# Variant by Variant: A Minibinder Against a Polyketide Cyclase/Dehydrase and Lipid Transport Protein

The target is a polyketide cyclase/dehydrase and lipid transport protein from Microlunatus, and the binder is a minibinder of 78 residues.

Target sequence: MLLVTASVRADATAAAAWRAVIDWPGQARWIPLTMVRVRTGHATGLGVRVEAFSGLRVGPLRFGLLDRFVVAGWREPDADGGPGEVEVLHLGPGFTGVGTIQVLSVPGGSIIAVTESFLPPGGAVVAPLVRPLLPLLRAGLSFSLRRLARLLSRELA

Starting design, the first baseline: DSRGILKLRSEGREVEIPFSDLLKVAGVNDDENADEVEILAAMLFPKFAVVVYRYRGVIYGAKYFDDGSVESYRSKSN

Predicted complex (target, then binder):
């Protein structure tokens, strides 16, 4: 499997960062070119299904990545500073894998860390061909996290 | 089915996870009915499998590693 990890420091508390992370429709505010829809009757906790599309529409055509995932792990941050953690299972079709978002309390704010362990279309046979692109994927992930940190700073102010 | 076995295949691998093993994650021994397990999602990866299931209104997530270890989560009951 391919591995990408990125993190960002946010001025907001871990609780505030957690609320933003698990606000699935709100991902559209910090992930570029992305539309998000919750498919389950509940929106938080285990078993939530989300569909996110990232890409462009050109006339009647859509070009991009459909990311369908289900929440497979869930631990809310606690009052003593214990980390919050959400784990999602990416169902495809664009890629499959496990994504983990951790929110940690630190002096003066929080850290939001994302790890994506995934297989591209074509699976393990194609994965070695994608490995040289991981720095670009990490850069894109880092860019989105910086947008989230900025969003949290605006709401704090 | 009668024994409740989750079969997962990926890239020539096949893994079977009995519903009784899922129930162990839920803290349920042999006195529960395995046909009450509802698989919500499951996927096999090279080194682990992930299963999300519901049992008696509670949702669980479990990750089964090749070394036999299991990570798990459960939703609040009720």
């Amino acid at each position: 499997m391919l591995l990408v990890t990125a993190s960002v420091r946010a001025d907001a508390t871990a609780a505030a960062a957690w609320r933003a992370v698990i606000d699935w429709p709100g991902q559209a505010r910090w992930i570029p070119l992305t539309m998000v829809r919750v498919r389950t009757g509940h929106a938080t906790g285990l078993g939530v299904r989300v569909e996110a599309f990232s890409g462009l529409r050109v006339g009647p055509l859509r070009f991009g990545l459909l990311d369908r995932f289900v929440v497979a792990g869930w631990r809310e941050p606690d009052a003593d500073g214990g980390p919050g953690e959400v784990e999602v299972l990416h169902l495809g079709p664009g890629f499959t894998g496990v994504g983990t978002i951790q929110v940690l309390s630190v002096p003066g704010g929080s850290i939001i860390a994302v790890t994506e362990s995934f297989l591209p279309p074509g699976g393990a046979v194609v994965a070695p061909l994608v490995r040289p692109l991981l720095p670009l994927l990490r850069a894109g992930l880092s860019f989105s996290l910086r947008r989230l940190a900025r969003l949290l700073s605006r709401e704090l102010a | 089915d009668s024994r409740g076995i989750l079969k997962l295949r990926s890239e020539g691998r096949e893994v079977e996870i009995p519903f009784s093993d899922l129930l162990k994650v839920a803290g349920v021994n042999d006195d529960e009915n395995a046909d009450e397990v509802e698989i919500l999602a499951a996927m096999l990866f090279p080194k682990f499998a992930v299963v999300v299931y519901r049992y008696r209104g509670v949702i669980y997530g479990a990750k089964y590693f090749d070394d036999g270890s299991v990570e798990s989560y459960r939703s609040k009951s009720n």

Structures and outcomes alike were computed, not measured: each effect was inferred by comparing how a structure prediction model rated the interfaces of two designs.

## G61A and Y73L

The first variant carried two substitutions in neighboring strands of the binder, G61A and Y73L. Together they were predicted to be very harmful, and the model no longer placed the binder on the target with confidence. In the baseline, binder Y73 packed against L46, G73 and W74 of the target and hydrogen-bonded to the target's E85, while binder G61 only grazed target L46 and A72. Leucine has neither an aromatic ring nor a polar group, so the loss of both at position 73 may have contributed, but the pair was not separated. The starting design remained the baseline.

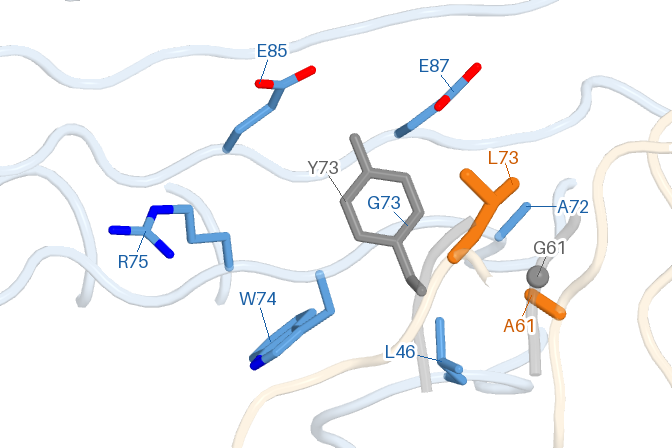
Close-up of Y73L and G61A near target residues L46, A72, G73, W74 and E85, with the old side chains in gray, the new ones in orange and the target's residues in blue. Each close-up shows one of several predicted models, with close polar atoms joined by dashes; the description keeps to bonds found in a majority of the models.

## F45Y, V50I, K63R and R74K

Four substitutions came next, all in binder strands: F45Y, V50I, K63R and R74K. Predicted binding was greatly reduced, again without a trustworthy placement of the binder. Before the change, F45 sat among target residues M1, L89, T96 and G97, V50 packed on target L89, and K63 formed a salt bridge with target E87; R74 made only slight contact with target L46. Three of the four swaps kept the general character of the side chain, whereas F45Y put a polar hydroxyl into a largely apolar contact. That made it a reasonable suspect, though this variant could not single it out. The baseline did not change.

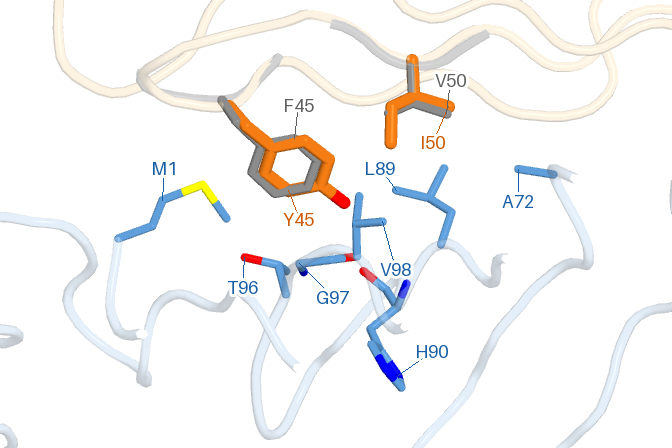
Close-up of F45Y and V50I, laid onto the earlier design's pose, with target residues M1, L89, T96 and G97 among those drawn.

## F48Y and Y73F

This variant paired F48Y with Y73F, which added a hydroxyl at one strand position and removed one at another. The pair was predicted to destabilize the complex severely, and no reliable interface was left to inspect. Binder F48 had packed on M1 and V98 of the target, both apolar, and binder Y73 had combined ring packing with its hydrogen bond to target E85. Phenylalanine keeps the ring but cannot make that hydrogen bond, and tyrosine brings polarity to an apolar contact. Either change might have hurt; the result does not say which. The starting design was kept.

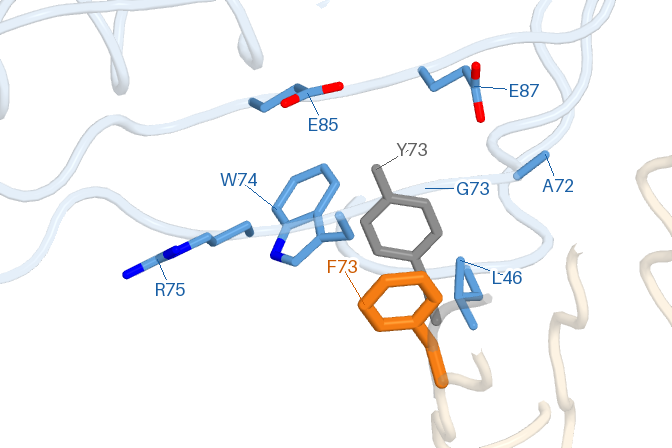
Close-up of Y73F near target residues L46, A72, G73, W74 and E85.

## E11D

E11D was a single substitution in a binder loop, trading one acid for a shorter one. Predicted binding was essentially unchanged. E11 had packed on target A124 and used its side chain to hydrogen-bond to that residue's backbone. In the model, D11 kept only a light touch on A124, probably because its side chain is shorter. The loss of these contacts at so little predicted cost suggested that they carried little weight in this design. With nothing gained, E11 stayed in the baseline.

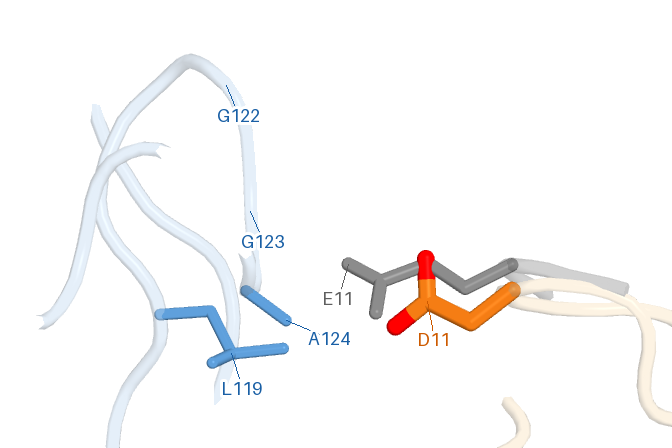
Close-up of E11D near target residues L119, G122, G123 and A124.

## E11P, V50K, V52A and I59V

Here the loop substitution E11P was combined with three in the binder's strands: V50K, V52A and I59V. The set was predicted to be very harmful, and the binder lost its confident position on the target. V50 had packed on target L89, V52 on target A72, and I59 on target L46 and G47. V50K placed a positive charge against an apolar leucine, while V52A and I59V trimmed apolar bulk. Charge at position 50 looks like the most drastic of these changes, but with four made at once its share of the damage is unknown. None was carried forward.

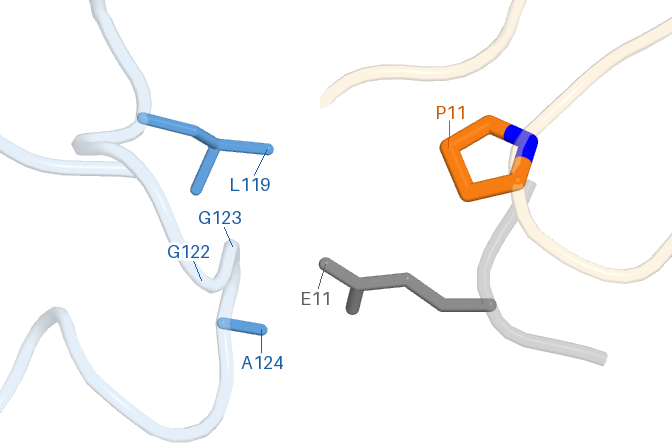
Close-up of E11P, laid onto the earlier design's pose, near target residues L119, G122, G123 and A124.

## M43E

M43E changed one residue in the middle of the binder's interface, on its third strand. This single substitution was predicted to be very harmful, enough to cost the model its confidence in the complex. M43 had packed on L89, L91 and T96 of the target, a mostly apolar surface. Glutamate is of similar length but negatively charged, and burying a charge against leucines without a partner is usually costly, which probably explains the result. Because nothing else was altered, the effect belongs to this position. M43 was retained.

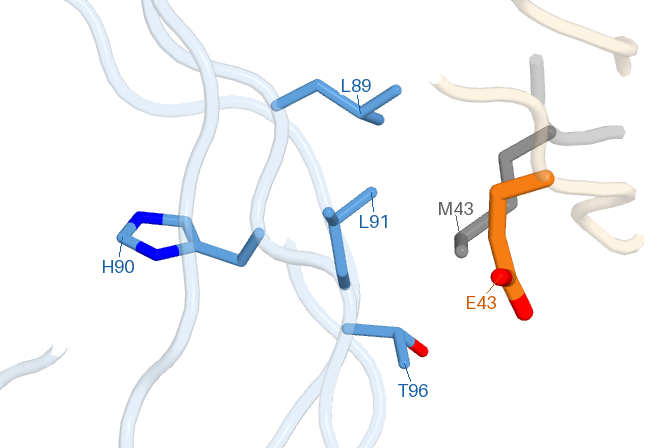
Close-up of M43E near target residues L89, H90, L91 and T96.

## E11D, A41L, V50M and Y73W

Four substitutions were tested together: E11D in the loop, and A41L, V50M and Y73W in the strands. Predicted binding was greatly reduced, and the modelled pose could not be relied on. Binder A41 had lightly touched R49, V70, L89 and L91 of the target, so leucine there brought extra bulk into a crowded area. V50M and Y73W also enlarged side chains that were already in contact with the target. Too much added volume is a plausible cause, but it cannot be assigned to one residue. E11D had been harmless on its own, so the trouble probably involved the others. The baseline was still the starting design.

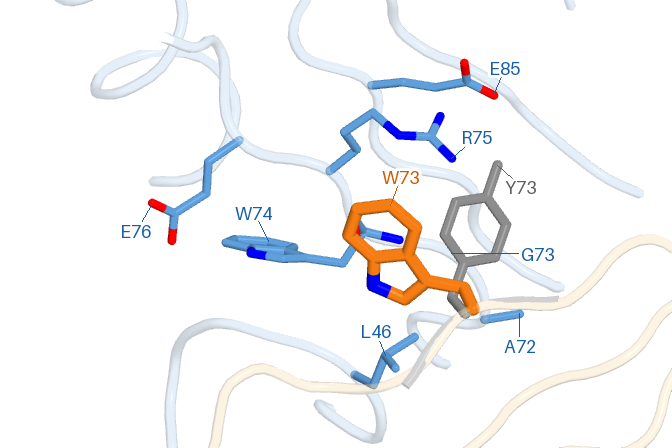
Close-up of Y73W, laid onto the earlier design's pose, with target residues L46, A72, G73, W74 and E85 among those drawn.

## G61I

G61I put a branched, apolar side chain where the fifth strand of the binder had none. On its own it was predicted to destabilize the complex severely, leaving no dependable pose. G61 had only brushed against L46 and A72 of the target, so little direct contact was there to lose. The likelier problem is size: a residue this close to the target may have had no room for a bulky side chain. Glycine stayed in place.

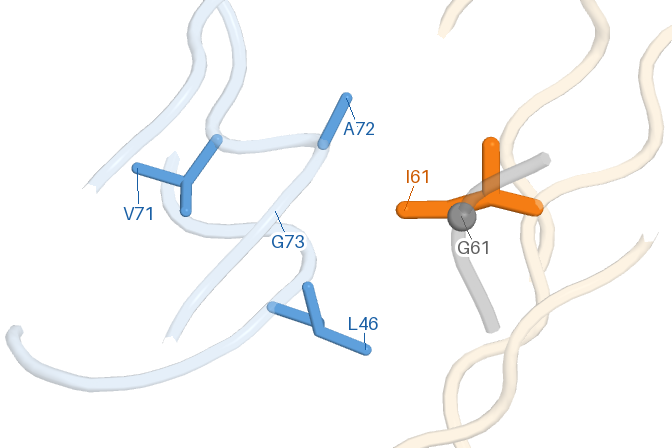
Close-up of G61I near target residues L46, V71, A72 and G73.

## Y73W

Y73W was now tested alone, on the binder's sixth strand. It was predicted to stabilize the complex, and W73 became part of the baseline. The new side chain still packed on L46, G73 and W74 of the target, as Y73 had, but the hydrogen bond to target E85 was gone. Tryptophan's larger aromatic surface probably made up for that loss. The result also showed that W73 was not harmful in itself, so the earlier four-part variant must have failed because of its other changes or the way they combined.

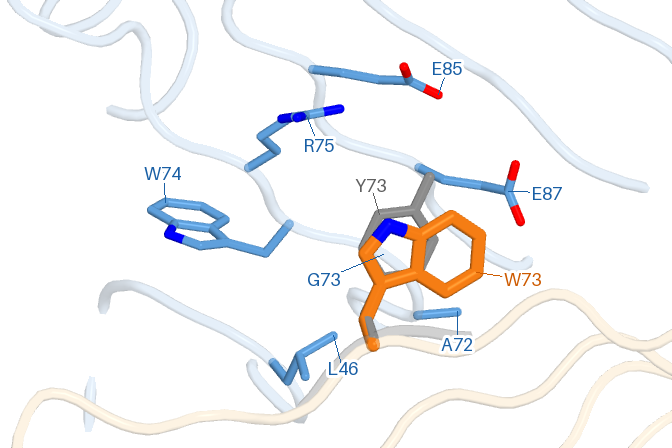
Close-up of Y73W near target residues L46, A72, G73, W74 and E85.

## F45Y

With W73 in place, F45Y was made by itself. It was predicted to be very harmful, and confidence in the binder's placement was lost. F45 had packed on M1, L89, T96 and G97 of the target. Tyrosine keeps the aromatic ring and adds only a hydroxyl, so the likely explanation is that this tight, mostly apolar site could not accommodate the extra polar group. The same substitution had appeared in an earlier four-part failure, and here it was enough to cause one alone. F45 remained.

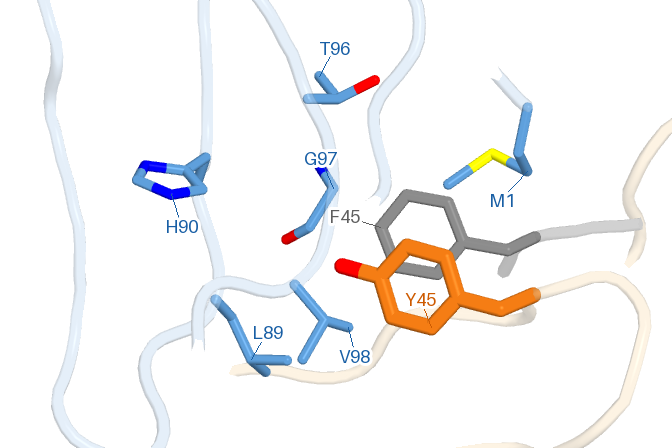
Close-up of F45Y near target residues M1, L89, H90, T96, G97 and V98.

## M43D and G61F

This variant joined M43D on the third strand to G61F on the fifth. Predicted binding was greatly reduced, with no convincing complex. M43D set a negative charge against target L89, L91 and T96, while G61F introduced a large ring beside target L46 and A72. Both repeated a kind of change that had already failed alone, a buried charge at 43 and added bulk at 61, so either could have been responsible. The baseline, with W73, was untouched.

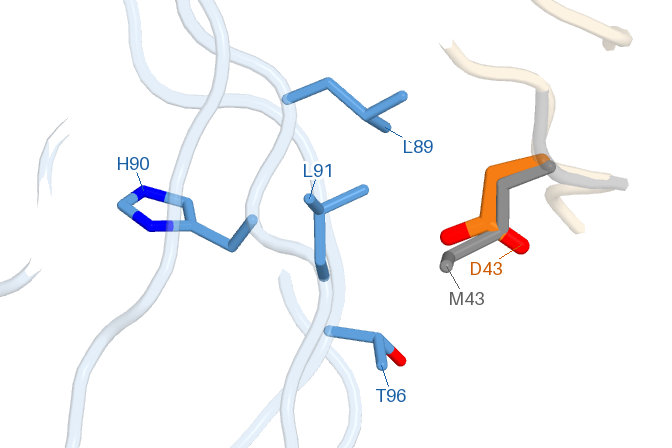
Close-up of M43D, laid onto the earlier design's pose, near target residues L89, H90, L91 and T96.

## G4H and D31G

G4H and D31G both lay in binder loops away from the target. The pair was predicted to be helpful, and both substitutions joined W73 in the baseline. Neither position had a lasting contact with the target before or after the change, so the contacts do not explain the gain. An indirect effect through the binder's own fold is possible, but nothing here demonstrates it, and the two substitutions were never separated.

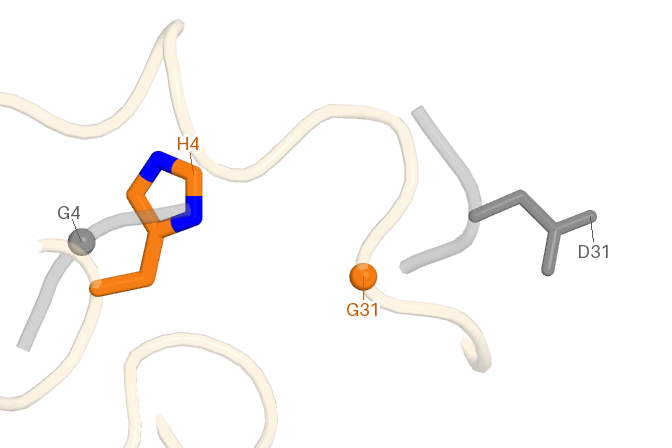
Close-up of G4H and D31G, with no target residue close enough to be drawn.

## K7R

K7R exchanged one positively charged residue for another on the binder's first strand. It was predicted to be harmless, with binding about the same as the baseline's. Neither K7 nor R7 had a steady contact with the target, and the charge was preserved, so a flat result was unsurprising. K7 was kept.

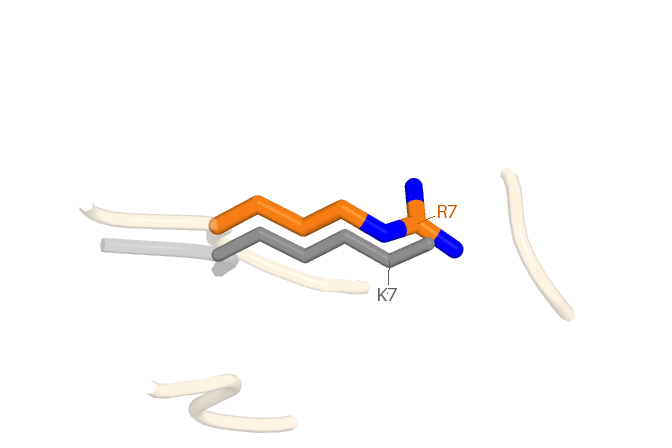
Close-up of K7R, with no target residue close enough to be drawn.

## N33H, K47E, Y55F and E71K

Four substitutions were combined: N33H and K47E in loops, Y55F on the fourth strand and E71K on the sixth. Predicted binding was improved, and all four entered the baseline. The clearest change was at position 71. There, the binder's E71 had sat close to target E87, like charge facing like, whereas K71 formed a salt bridge with target E85. Replacing repulsion with attraction probably helped. E47 gained a faint contact with target M1, while positions 33 and 55 had no steady contact in either version. The improvement still belongs to the set, since no variant isolated E71K.

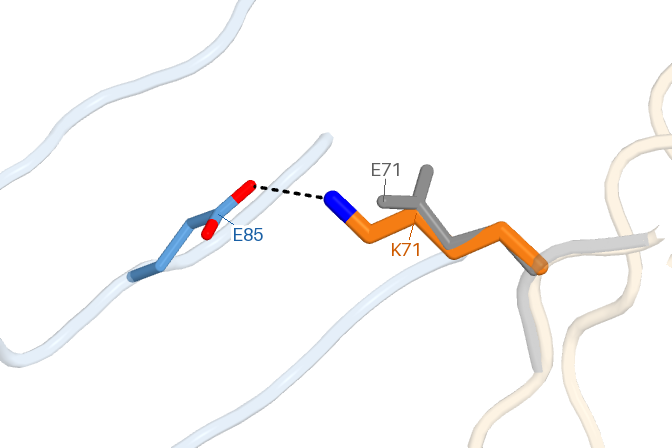
Close-up of E71K near target residue E85.

## E14I

E14I replaced a charged residue with an apolar one on the binder's second strand. Predicted binding was unchanged. Position 14 had no steady contact with the target in either form, which fits the absence of an effect. The baseline kept E14.

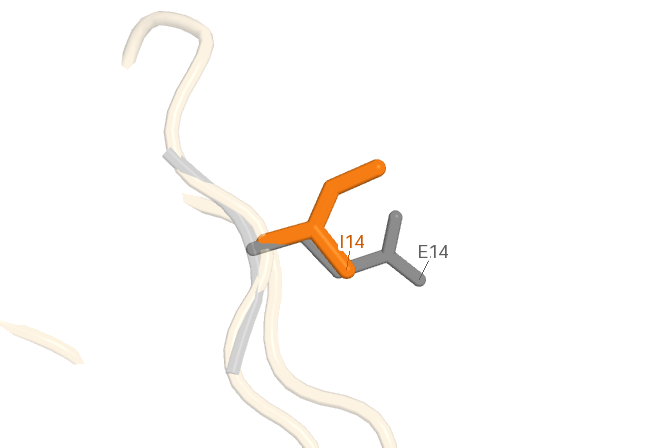
Close-up of E14I, with no target residue close enough to be drawn.

## E11F and S75V

E11F and S75V changed two loop positions of the binder. They were predicted to be very harmful together, and the model offered no firm placement. In the current baseline, E11 packed on target G123 and A124 and hydrogen-bonded through its side chain to the backbone of A124; S75 just reached target L46. Phenylalanine cannot make that side-chain hydrogen bond and is much bulkier. Since the loss of the bond had cost little with E11D, bulk is the better guess, though S75V may have played a part. Both were dropped.

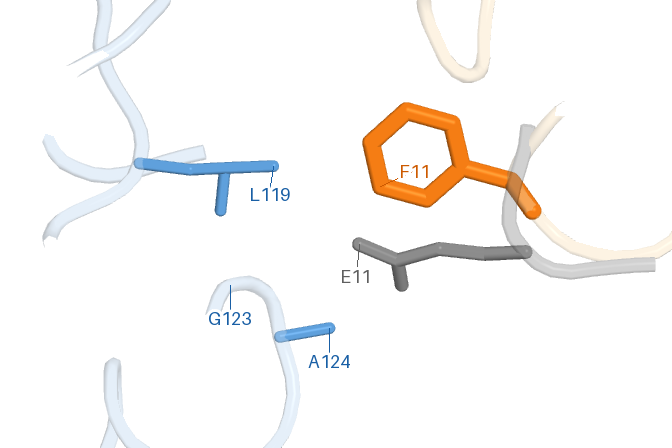
Close-up of E11F near target residues L119, G123 and A124.

## E11V and W73R

E11V was paired with W73R, so a loop acid became apolar and the sixth strand's tryptophan became positively charged. The pair was predicted to be harmful, plainly though not as severely as the variants that lost their pose. W73 had packed on L46, A72, G73 and W74 of the target; R73 instead formed a salt bridge with target E85, and K71 lost its own salt bridge to that same residue. One attraction seems to have been traded for another while the aromatic packing disappeared. V11 barely met target V125, and its contribution was not separated. E11 and W73 stayed.

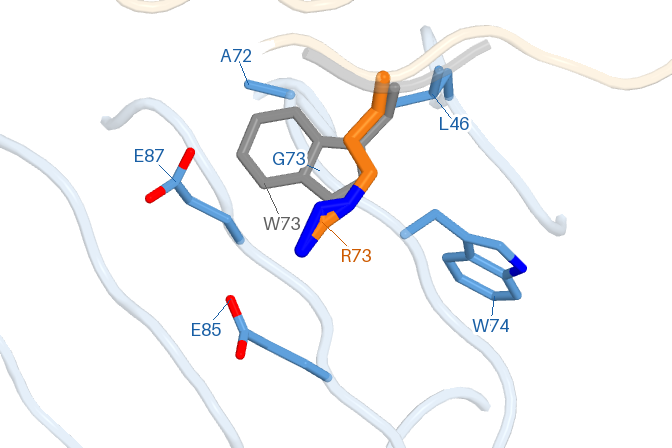
Close-up of W73R near target residues L46, A72, G73, W74, E85 and E87.

## V50F, I59K, K63A and K71G

This variant changed four strand residues at the interface: V50F, I59K, K63A and K71G. It was predicted to destabilize the complex severely, and the pose was no longer credible. K63A and K71G removed the lysines that had formed salt bridges with target E87 and E85, respectively. I59K put a charge where isoleucine had packed on target L46 and G47, and V50F enlarged the residue against target L89. Losing both positive charges facing the target's acids is a likely contributor, but the four effects cannot be told apart. The baseline was unaltered.

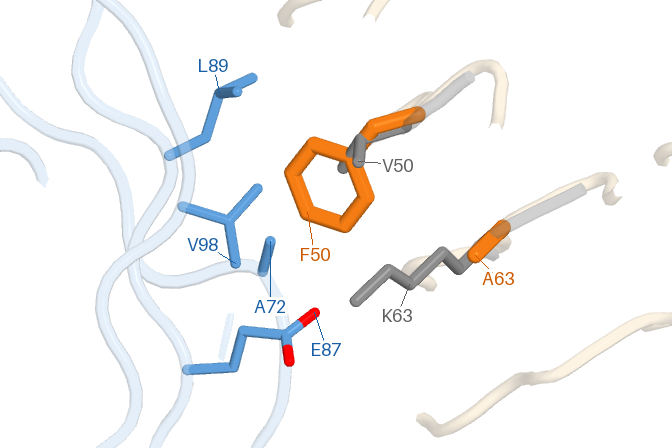
Close-up of V50F and K63A, laid onto the earlier design's pose, near target residues A72, E87, L89 and V98.

## S10L

S10L placed an apolar side chain on the binder's first strand, next to E11. It was predicted to make no real difference. L10 gained a faint contact with target L119, while the neighboring E11 lost its packing on target G123. A small gain offset by a small loss would fit the outcome. S10 was kept.

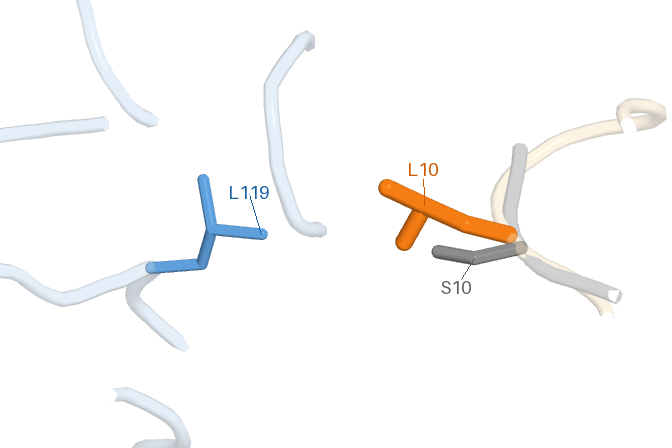
Close-up of S10L near target residue L119.

## The best design

The best design was the baseline that had gathered Y73W, then G4H and D31G, then N33H, K47E, Y55F and E71K. Its predicted binding was far better than that of the starting design.

Best design: DSRHILKLRSEGREVEIPFSDLLKVAGVNDGEHADEVEILAAMLFPEFAVVVYRFRGVIYGAKYFDDGSVKSWRSKSN

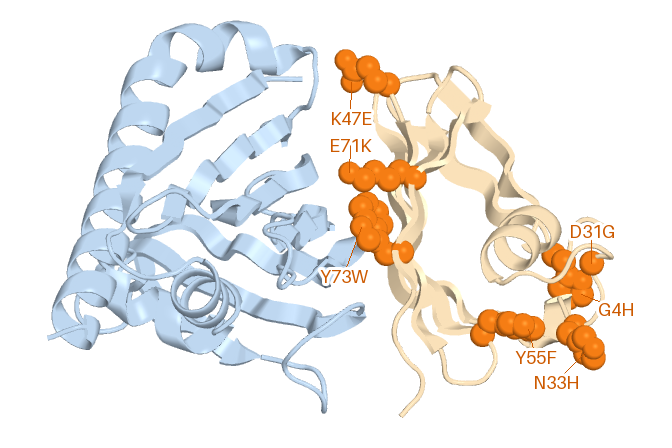
The whole final complex, with the target in pale blue, the binder in pale orange and the side chains that differ from the starting design as orange spheres.

## What this target wants from a binder

The predictions favored an apolar core. Binder M43 and F45 met a patch formed by the target's M1, L89, L91, T96 and G97, and single substitutions showed how strict it was: a negative charge at 43 or one added hydroxyl at 45 was enough to ruin the predicted complex. F48, V50, V52 and I59 extended this apolar contact. Changes there failed only in combinations, so keeping these residues is prudent, not proven necessary.

Position 73 favored a large aromatic side chain. Tryptophan alone improved on tyrosine; leucine, phenylalanine and arginine all appeared in weaker variants, but always with other changes. Beside it, position 61 favored glycine. Isoleucine failed there alone, and alanine and phenylalanine failed in company, so side-chain bulk is best avoided.

The target's acidic E85 and E87 called for positive charge. Lysine at 63 and 71 supplied it, and an acid at 71 faced like charge. This is sound chemistry, although neither lysine was tested in isolation.

Position 11 was more tolerant. Glutamate could shorten to aspartate without predicted cost, while proline, phenylalanine and valine occurred only in combinations that did worse. Away from the interface, K7R and E14I changed nothing, yet G4H and D31G together helped for reasons the contacts do not reveal. The predictions therefore favored guarding the apolar core, keeping a broad aromatic at 73, matching the target's acids with lysines, and testing distant positions without assuming they are silent.